# Editing an antibody Fv against an Arf-GAP domain

The target was the Arf-GAP domain of Arf-GAP with GTPase, ANK repeat and PH domain-containing protein 1 from Xenopus laevis.

Target sequence: ALALQSIRNLPGNSHCVDCDAQSPDWASLNLGALMCIECSGIHRNLGTHLSRVRSLDLDDWPPELIKVMSAIGNELANSVWEGSSQGHVKPCSESPREEKERWIRAKYEQRLFLSPLPCRD

Starting Fv, numbered sequentially along each chain: VH: EVQLVESGAEVKKPGSSVKVSCKASGDISSSLVISWVRQAPGQGLEWMGGIKVSSGTTNYAQKFQGRVTITADESTSTAYMELSSLRSEDTAVYYCARLVSGDYDSDNNDAYLDVWGQGTTVTVSS VL: QSALTQPASVSGSLGQSVTISCTGSSSDVLRFGYVSWYQQHPGKAPNLMIYDNNRASGVSNRFSGSKSGNTASLTISGLQAEDEADYYCSSLASKFRVVFGGGTKLTVL

In silico complex, binder last:
């Protein structure tokens, strides 16, 4: 319980990584990010190679998974995945599902919003 | 393996309250969530509300808001459902059931009620 | 008012197949993909049969679940007399708020 609360308290984790809905209760283990139930459903349709969804409330959390989620969080995840919106408008919690799906697929399937990778040395 | 055992049948008068217990035993997860579902004679299943036992966090169906109180005792892994201001149409079988998320070997796992109590018959008559 | 609609009854002959539908009351209801199916014999508690497209432990491979758009389906092949029961679909609407369909009585002829 205390360990899961620490995940919820990470920077950015008070709001869904994809639509800014408050108090997200679903995690993507691949992304280290928290999302609302509607965005989590869209993530499930992406496939586990892109996003493996797990419930903070309904599932047990072994220490290794807590460690993964504690290492990232929504703020850090979006510093990479939302480096540039490329002129697209990020959906809000009230946005139609189709807008959220277009955004989520552009973000993770098409990788349109990625920050450039830093140069070595 | 988990089992849910409910308290015994109740006969109540209109205007009174009933409190049904649901004790979980066996290999109980720290994330135990109990839902309460009722079924009037000849009718379908009707979700009343639920509780996460470890935190006491509840959620109620709008129809029962104000009349139902769901509580839990984490030390005994027991949930309780109290329905007040009883009427004859509250005559039903009251089930508790565990809400879980599935194994994540598949992209399509969701939440479901995997273990059910035996049901508690509550009869409201004058 | 239930957000999930099922036919009141369906019937099929021994050895044949039957499909029970579960449709959201709006086009968005089943978009979250969380559908489970329960079997209930008279006088008994419901039993979990299907969660999404997975069979619960001990459930015969004659039972299968699928979803297309806003409609989930339970298909029972090789119908047997003991399949005669009530069947409910269910979905997680939010946090741990559960919704049930109205139920379908399956009669085996």
């Amino acid at each position: 319980a205390l360990a899961l609360q620490s995940i919820r308290n990470l920077p950015g984790n008070s709001h869904c990584v994809d639509c800014d809905a408050q108090s997200p209760d679903w995690a993507s283990l691949n992304l280290g990010a928290l999302m609302c139930i509607e965005c989590s459903g869209i993530h499930r349709n992406l496939g586990t190679h892109l996003s493996r969804v797990r419930s903070l409330d309904l599932d047990d959390w072994p220490p290794e998974l807590i460690k993964v989620m504690s290492a990232i969080g929504n703020e850090l995840a979006n510093s990479v995945w939302e480096g540039s919106s490329q002129g697209h408008v990020k959906p809000c919690s009230e946005s139609p599902r189709e807008e959220k799906e277009r955004w989520i697929r552009a973000k993770y399937e098409q990788r349109l919003f990625l920050s450039p990778l830093p140069c070595r040395d | 393996e988990v089992q849910l055992v409910e308290s015994g049948a109740e006969v109540k008068k209109p205007g009174s309250s009933v409190k049904v217990s649901c004790k979980a035993s066996g290999d109980i997860s720290s994330s135990l969530v109990i839902s309460w579902v009722r079924q009037a004679p000849g009718q379908g299943l009707e979700w009343m509300g639920g509780i996460k036992v470890s935190s006491g966090t509840t959620n109620y169906a709008q129809k029962f808001q104000g009349r139902v109180t769901i509580t839990a005792d984490e030390s005994t892994s027991t949930a309780y459902m109290e329905l007040s201001s009883l009427r004859s149409e509250d005559t039903a079988v009251y089930y508790c059931a565990r809400l879980v998320s599935g194994d994540y070997d598949s992209d399509n796992n969701d939440a479901y009620l995997d273990v059910w109590g035996q049901g508690t018959t509550v009869t409201v008559s004058s | 008012q239930s957000a999930l609609t099922q036919p009141a009854s369906v019937s099929g002959s021994l050895g044949q197949s039957v499909t029970i539908s579960c449709t959201g009351s709006s086009s968005d209801v089943l978009r979250f993909g969380y559908v489970s199916w329960y079997q209930q014999h008279p006088g008994k508690a419901p039993n979990l049969m299907i969660y999404d497209n997975n069979r619960a432990s001990g459930v015969s491979n004659r039972f299968s679940g699928s979803k297309s758009g806003n409609t989930a389906s339970l298909t029972i092949s090789g119908l047997q007399a003991e399949d005669e029961a009530d069947y409910y679909c269910s979905s997680l609407a939010s946090k741990f708020r559960v919704v049930f369909g109205g139920g379908t009585k399956l009669t085996v002829l």

Every structure and every change in binding reported here was predicted by computation, not measured.

## Heavy-chain CDR-H3 and the surrounding loops

Step 1 changed heavy-chain tyrosine 104 to methionine in CDR-H3. The starting design, which served as the first reference, could not be placed reliably on the target, so the tyrosine's contacts were unknown. In the prediction, the change probably hurt binding, and it was dropped. Placement stayed uncertain, leaving no structural explanation for preferring the aromatic ring to a flexible side chain.

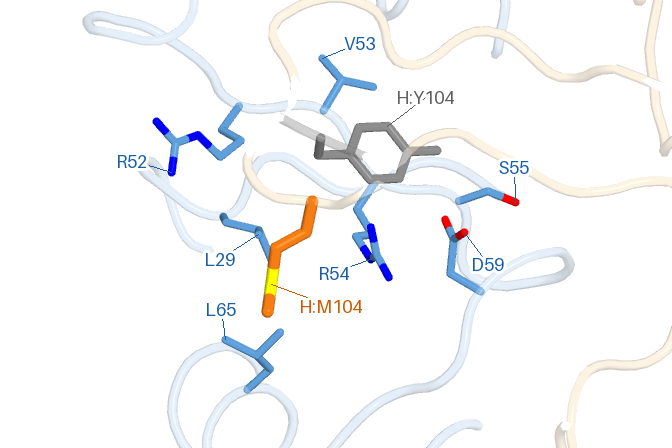
Heavy-chain tyrosine 104 (gray) to methionine (orange), with target residues in blue, including Val53, Arg54 and Asp59. Here and below, any dashes link polar atoms that lie close in one sampled model; a bond that most other predictions lack is treated as absent in the text.

Step 2 combined heavy-chain tyrosine 104 to aspartate and alanine 111 to glycine, both in CDR-H3, with light-chain asparagine 54 to threonine in CDR-L2. Relative to the reference, this variant reduced predicted binding. No dependable contacts emerged. Glycine may have loosened the loop, but the edits could not be separated.

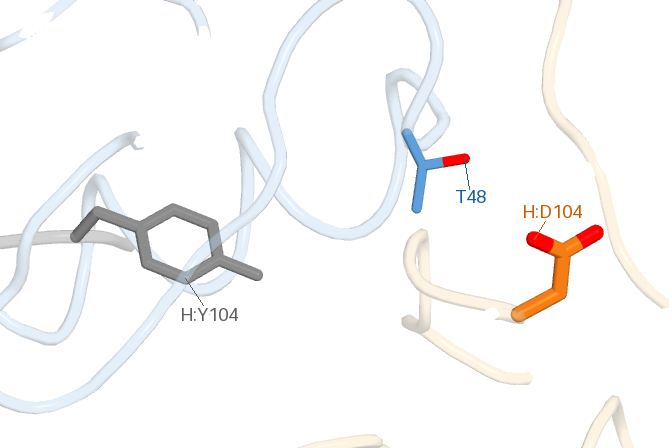
Heavy-chain tyrosine 104 to aspartate, with target Thr48 and the old binder overlaid on the new pose.

Step 3 changed heavy-chain serine 31 to arginine in CDR-H1, heavy-chain aspartate 107 to tyrosine in CDR-H3, and light-chain tyrosine 34 to phenylalanine in CDR-L1. Under these edits, the modelled interface became neither stronger nor weaker, and the reference stood. The added bulk and more positive charge left the pose unresolved.

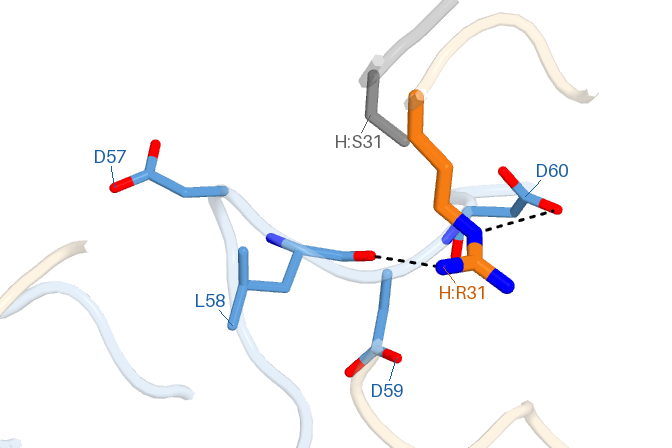
Heavy-chain serine 31 to arginine, with target Asp57, Leu58, Asp59 and Asp60.

Step 4 changed heavy-chain lysine 52 to tyrosine in CDR-H2, heavy-chain aspartate 107 to tryptophan, and light-chain lysine 95 to arginine in CDR-L3. The combination was predicted to hurt binding. Large aromatic rings need a matching surface, and without a trustworthy pose their fit could not be judged.

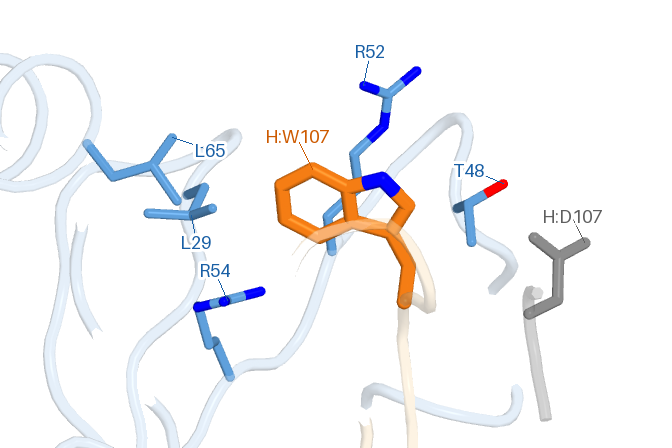
Heavy-chain aspartate 107 to tryptophan, with target Thr48, Arg52 and Arg54 and the old binder overlaid on the new pose.

Step 5 changed heavy-chain leucine 99 and aspartate 107 in CDR-H3, and light-chain phenylalanine 32 in CDR-L1, all to histidine. The effect on computed binding was to reduce it. Contacts were again uncertain, so any cost of making the leucine and phenylalanine sites more polar remained a guess.

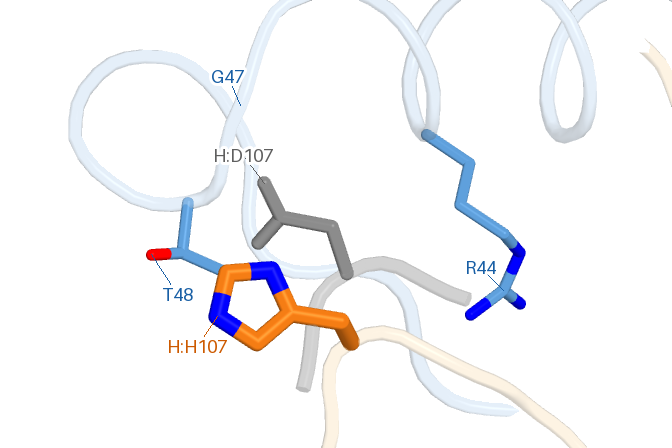
Heavy-chain aspartate 107 to histidine, with target Arg44, Gly47 and Thr48.

Step 6 changed heavy-chain valine 33 to methionine in CDR-H1, heavy-chain aspartate 107 to isoleucine, and light-chain arginine 31 to glutamate in CDR-L1. With these edits, the predicted interface became weaker. The light-chain charge reversal was one possible cause, though no reliable structure supported it.

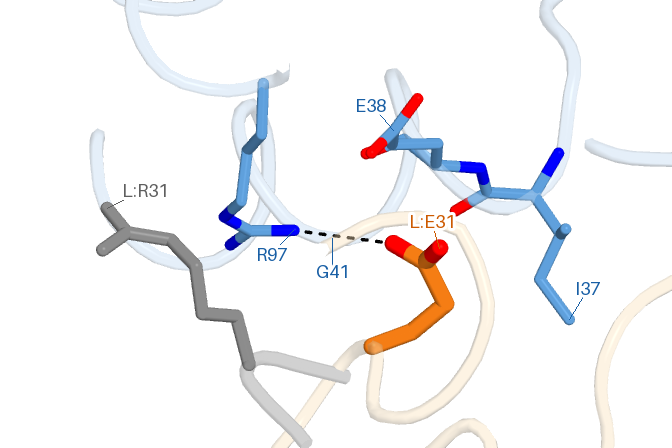
Light-chain arginine 31 to glutamate, with target Ile37, Glu38 and Arg97 and the old binder overlaid on the new pose.

Step 7 changed heavy-chain leucine 32 to proline in CDR-H1, heavy-chain tyrosine 104 to aspartate, and light-chain leucine 30 to glycine in CDR-L1. The set probably hurt predicted binding. Proline restricts a backbone and glycine frees it, but the pose was too uncertain to show whether either mattered.

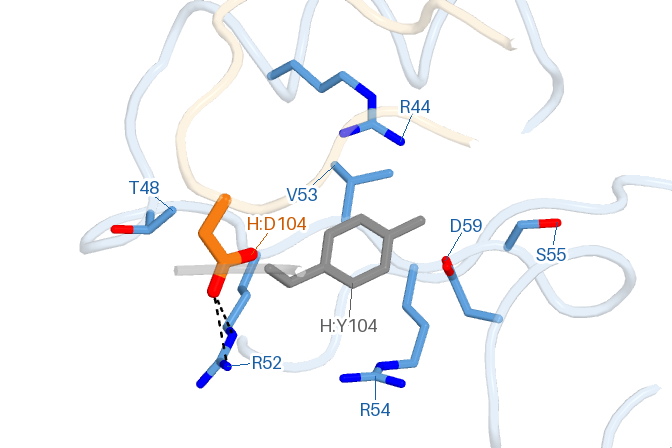
Heavy-chain tyrosine 104 to aspartate, with target Arg44, Arg52, Arg54 and Asp59.

Step 8 changed heavy-chain serine 101 to arginine and asparagine 109 to aspartate in CDR-H3, plus light-chain tyrosine 34 to phenylalanine. This variant lowered expected binding, with no settled contacts to explain why. The starting design remained the reference.

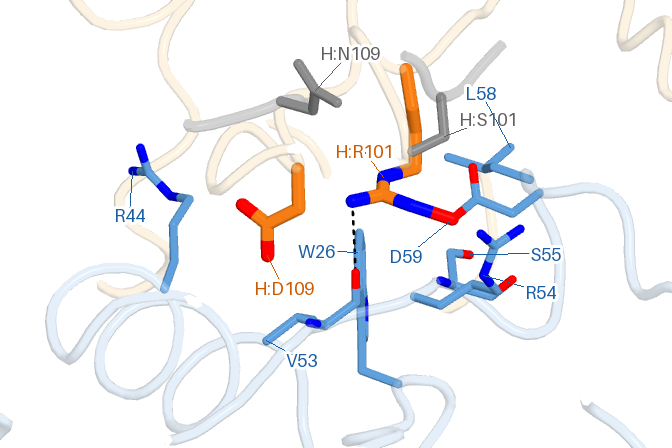
Heavy-chain serine 101 to arginine and asparagine 109 to aspartate, with target Trp26, Arg44, Leu58 and Asp59.

## Light-chain CDR-L3 and CDR-L1

Step 9 changed only light-chain lysine 95 to serine, at a position whose contacts were still unknown. Under this edit, the modelled interface became stronger, and the variant became the reference. A pose could now be read, with a backbone hydrogen bond from light-chain Ser95 to target Asp25. Since that bond used the main chain, the smaller residue may have helped by letting the loop settle.

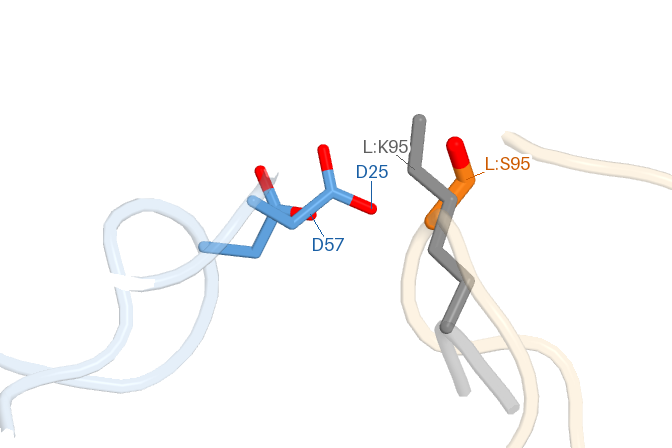
Light-chain lysine 95 to serine, with target Asp25 and Asp57.

Step 10 changed heavy-chain aspartate 110 to alanine in CDR-H3, light-chain glycine 33 to aspartate in CDR-L1, and light-chain serine 95 back to lysine. The old aspartate had a salt bridge with target Arg44, the glycine had no lasting contact, and the serine had its bond to target Asp25. The combination helped predicted binding greatly and became the reference.

Light-chain Asp33 lay against target Gly41 and formed a salt bridge with target Arg97. Light-chain Lys95 hydrogen-bonded to the backbone of target Ser23, while heavy-chain Ala110 only grazed target Arg44. Elsewhere, the backbone of heavy-chain Asn109 bonded to that arginine, and light-chain Tyr34 gained packing against target Trp26 and Ile37. The new charge pair and aromatic packing plausibly outweighed the lost bridge, although no edit was isolated.

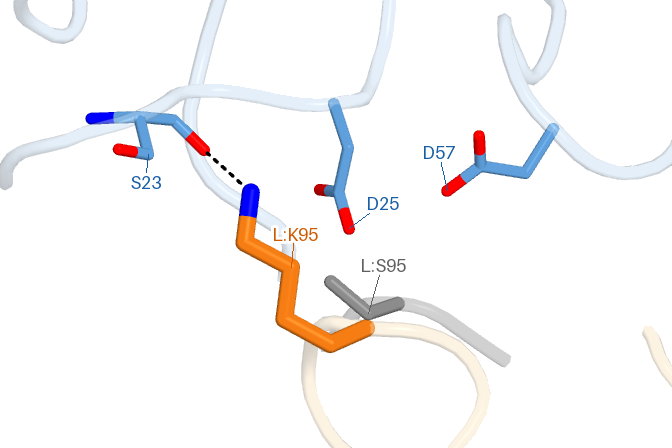
Light-chain serine 95 to lysine, with target Ser23, Asp25 and Asp57.

Step 11 changed heavy-chain asparagine 108 to aspartate in CDR-H3, with light-chain valine 29 to histidine and tyrosine 34 to threonine in CDR-L1. The asparagine had rested on target Arg44 and bonded to its backbone, and the valine had no regular partner. The tyrosine had covered target Trp26, Ile37 and Arg44 and hydrogen-bonded to target Ser40. Relative to the reference, this variant sharply reduced predicted binding.

Light-chain Thr34 offered only a hydrogen bond to target Arg44, which heavy-chain Asp108 scarcely reached. Light-chain His29 met target Glu38 and Glu94, but light-chain Asp33 lost its bridge to target Arg97. Losing both the ring's broad packing and that bridge was a likely cause.

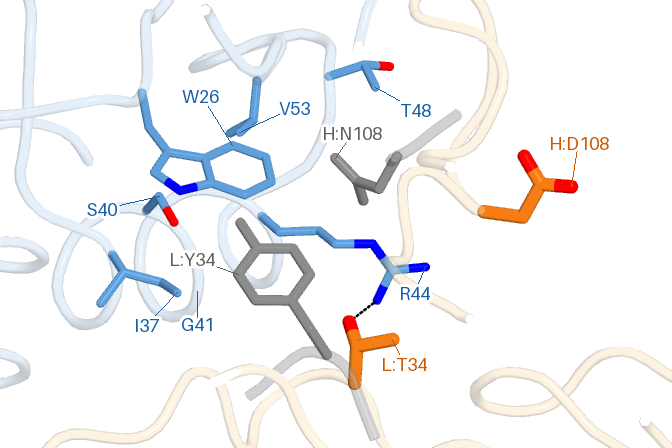
Light-chain tyrosine 34 to threonine and heavy-chain asparagine 108 to aspartate, with target Trp26, Ile37, Ser40 and Arg44.

## CDR-H3 beside target Arg54 and Asp59

Step 12 changed heavy-chain tyrosine 104 to isoleucine, replacing a ring that leaned on target Arg54. Under this edit, the computed interface became weaker. Isoleucine touched target Leu29 as well as Arg54, but nearby hydrogen bonds rearranged, and light-chain Asp52 lost its salt bridge with target Arg44. The branched, nonpolar side chain may have disturbed more than its packing repaid.

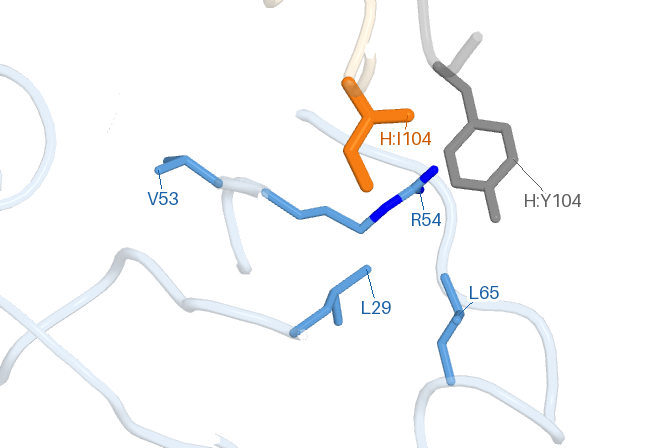
Heavy-chain tyrosine 104 to isoleucine, with target Leu29, Val53, Arg54 and Leu65.

Step 13 changed heavy-chain serine 101 to asparagine. The serine had touched target Leu58 and hydrogen-bonded to target Asp59. The change was neutral for predicted binding and was not kept. Asparagine preserved both interactions and added packing against target Trp26 and Asp59. Meanwhile, target Arg44 lost its bond to heavy-chain Asn109 and its packing with light-chain Tyr34, perhaps cancelling the gains.

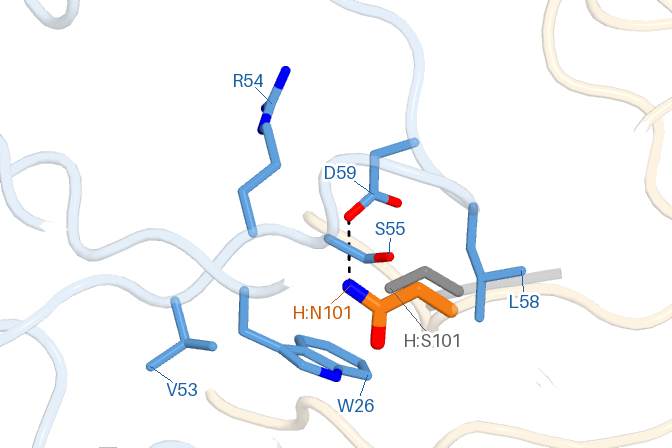
Heavy-chain serine 101 to asparagine, with target Trp26, Leu58 and Asp59.

Step 14 changed heavy-chain tyrosine 104 to glutamine, again removing the ring beside target Arg54. This did essentially nothing to modelled binding, so the reference stood. Glutamine hydrogen-bonded to target Arg44 and Asp59 and to the backbone of target Val53 and Arg54. The light-chain Asp52 bridge disappeared, as it had with isoleucine, but here the new polar bonds may have compensated.

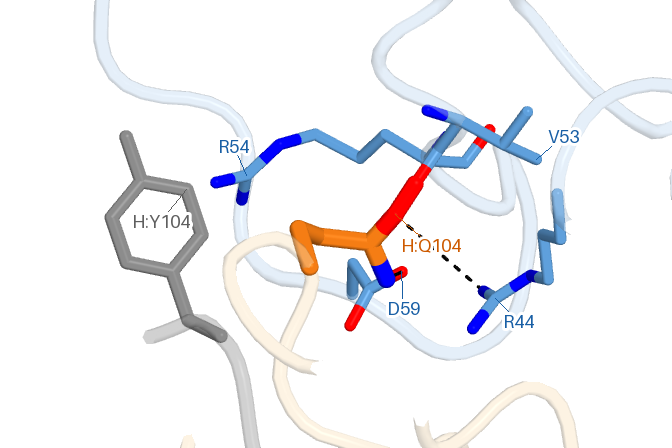
Heavy-chain tyrosine 104 to glutamine, with target Arg44, Val53, Arg54 and Asp59 and the old binder overlaid on the new pose.

## CDR-L1 and the heavy-chain loops

Step 15 changed light-chain valine 29 to tyrosine, at a site without consistent target contact. With this edit, the predicted interface became weaker. Tyrosine packed against and hydrogen-bonded to target Arg97 and Glu98. Across the interface, however, heavy-chain Ser30 and Ser31 lost bonds to target Asp60, and the latter lost packing with target Asp59. The extra bulk may have won local contacts at the expense of CDR-H1's fit.

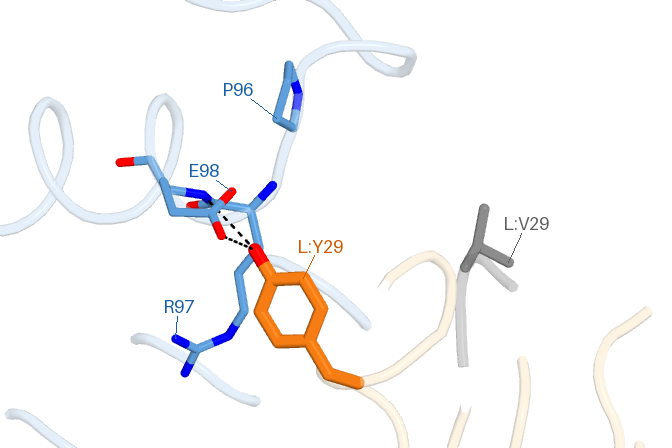
Light-chain valine 29 to tyrosine, with target Pro96, Arg97 and Glu98 and the old binder overlaid on the new pose.

Step 16 changed heavy-chain serine 29 to leucine in CDR-H1, heavy-chain serine 101 to arginine, and light-chain aspartate 33 to glycine. The first serine had brushed target Asp60, the second had engaged target Leu58 and Asp59, and the aspartate had contacted target Gly41 and Arg97. The combination was predicted to hurt binding severely.

The pose shifted, and neither the leucine nor the glycine held a target contact. Heavy-chain Arg101 formed a salt bridge with target Asp59 but came close to the positive target Arg44. That repulsion and the missing bridge to target Arg97 could both have contributed.

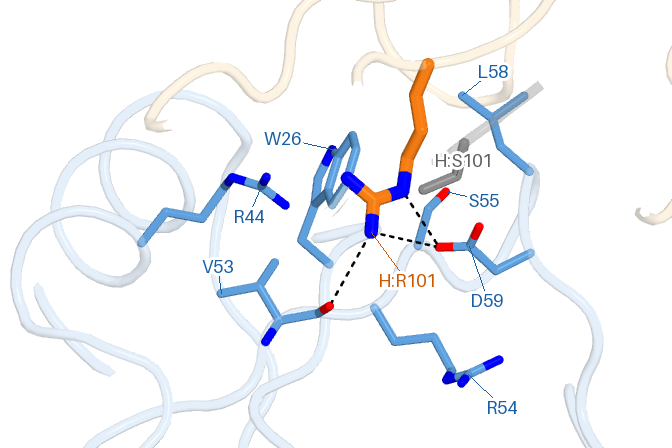
Heavy-chain serine 101 to arginine, with target Trp26, Arg44, Val53, Leu58 and Asp59.

Step 17 changed heavy-chain glycine 102 to tyrosine in CDR-H3, where the glycine had only skimmed target Asp59. Relative to the reference, the variant reduced computed binding. Tyrosine made the same marginal contact, while target Arg44 gained a bond to heavy-chain Ser101 but lost those to heavy-chain Asn109 and light-chain Asp52. The loop may have depended on glycine's small size or backbone freedom.

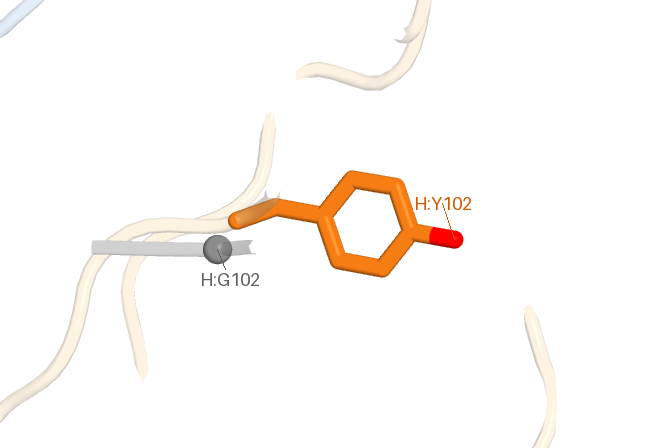
Heavy-chain glycine 102 to tyrosine, with no target residue near enough to draw.

Step 18 changed heavy-chain tyrosine 104 to aspartate, with light-chain leucine 30 to glycine and phenylalanine 32 to leucine. The tyrosine had rested against target Arg54, and neither light-chain residue had a steady target partner. Under these edits, the modelled interface became stronger, and the variant became the reference.

None of the new residues held a target contact, so direct interactions did not explain the gain. The same aspartate and glycine edits had appeared in the probably unfavorable step 7, suggesting that the accompanying sequence mattered.

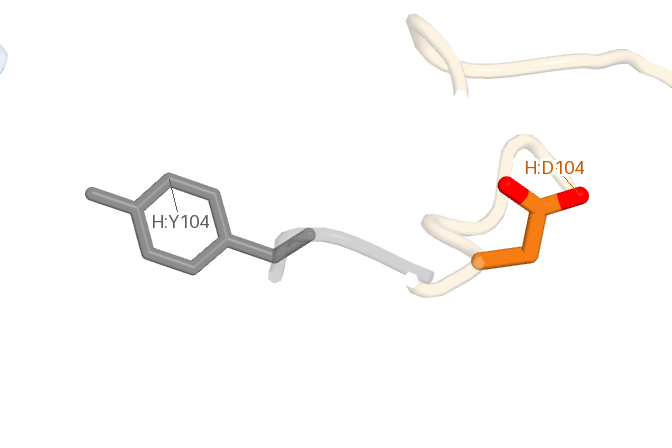
Heavy-chain tyrosine 104 to aspartate, with the old binder overlaid on the new pose and no target residue near enough to draw.

## The whole interface

The step 18 design was the best overall, with a confidently modelled interface and far better predicted binding than the start. It carried heavy-chain Ala110 and light-chain Asp33 from step 10, plus heavy-chain Asp104 and light-chain Gly30 and Leu32. Light-chain position 95 had returned to its original lysine.

Final Fv: VH: EVQLVESGAEVKKPGSSVKVSCKASGDISSSLVISWVRQAPGQGLEWMGGIKVSSGTTNYAQKFQGRVTITADESTSTAYMELSSLRSEDTAVYYCARLVSGDDDSDNNAAYLDVWGQGTTVTVSS VL: QSALTQPASVSGSLGQSVTISCTGSSSDVGRLDYVSWYQQHPGKAPNLMIYDNNRASGVSNRFSGSKSGNTASLTISGLQAEDEADYYCSSLASKFRVVFGGGTKLTVL

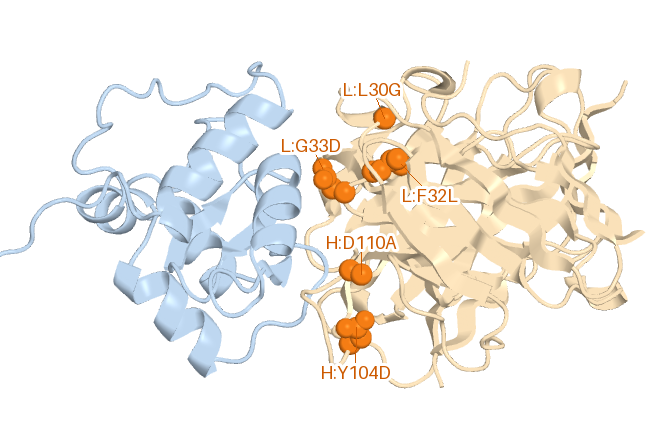
The final complex, with the target pale blue, the binder pale orange and side chains that differ from the start as orange spheres.

Along the target's helices, the predictions favored complementary charges around an aromatic side chain. Light-chain Tyr34 covered target Trp26, Ile37 and Arg44 and bonded to target Ser40. Light-chain Asp33, Asp52 and Arg31 paired with target Arg97, Arg44 and Glu38, respectively. Light-chain Leu92 added packing against target Ile37, as did heavy-chain Asn108 against target Arg44.

Around target Leu58, the favored design combined hydrophobic heavy-chain Val33 and Leu99 with small polar residues: heavy-chain Ser101 and Asn109 bonded to target Asp59, and heavy-chain Ser31 to target Asp60. Heavy-chain Lys52 and Asp103 supplied opposite charges for target Asp57 and Arg54. Most of these roles rested on modelled contacts rather than isolated edits.

The predictions disfavored bulky tyrosine at light-chain 29 or heavy-chain 102. At heavy-chain 104 they disfavored isoleucine and probably methionine, tolerated glutamine, and favored aspartate only within one combination. The largest predicted losses came from sets that broke the bridge to target Arg97 while either removing the light-chain Tyr34 ring or placing an arginine beside target Arg44.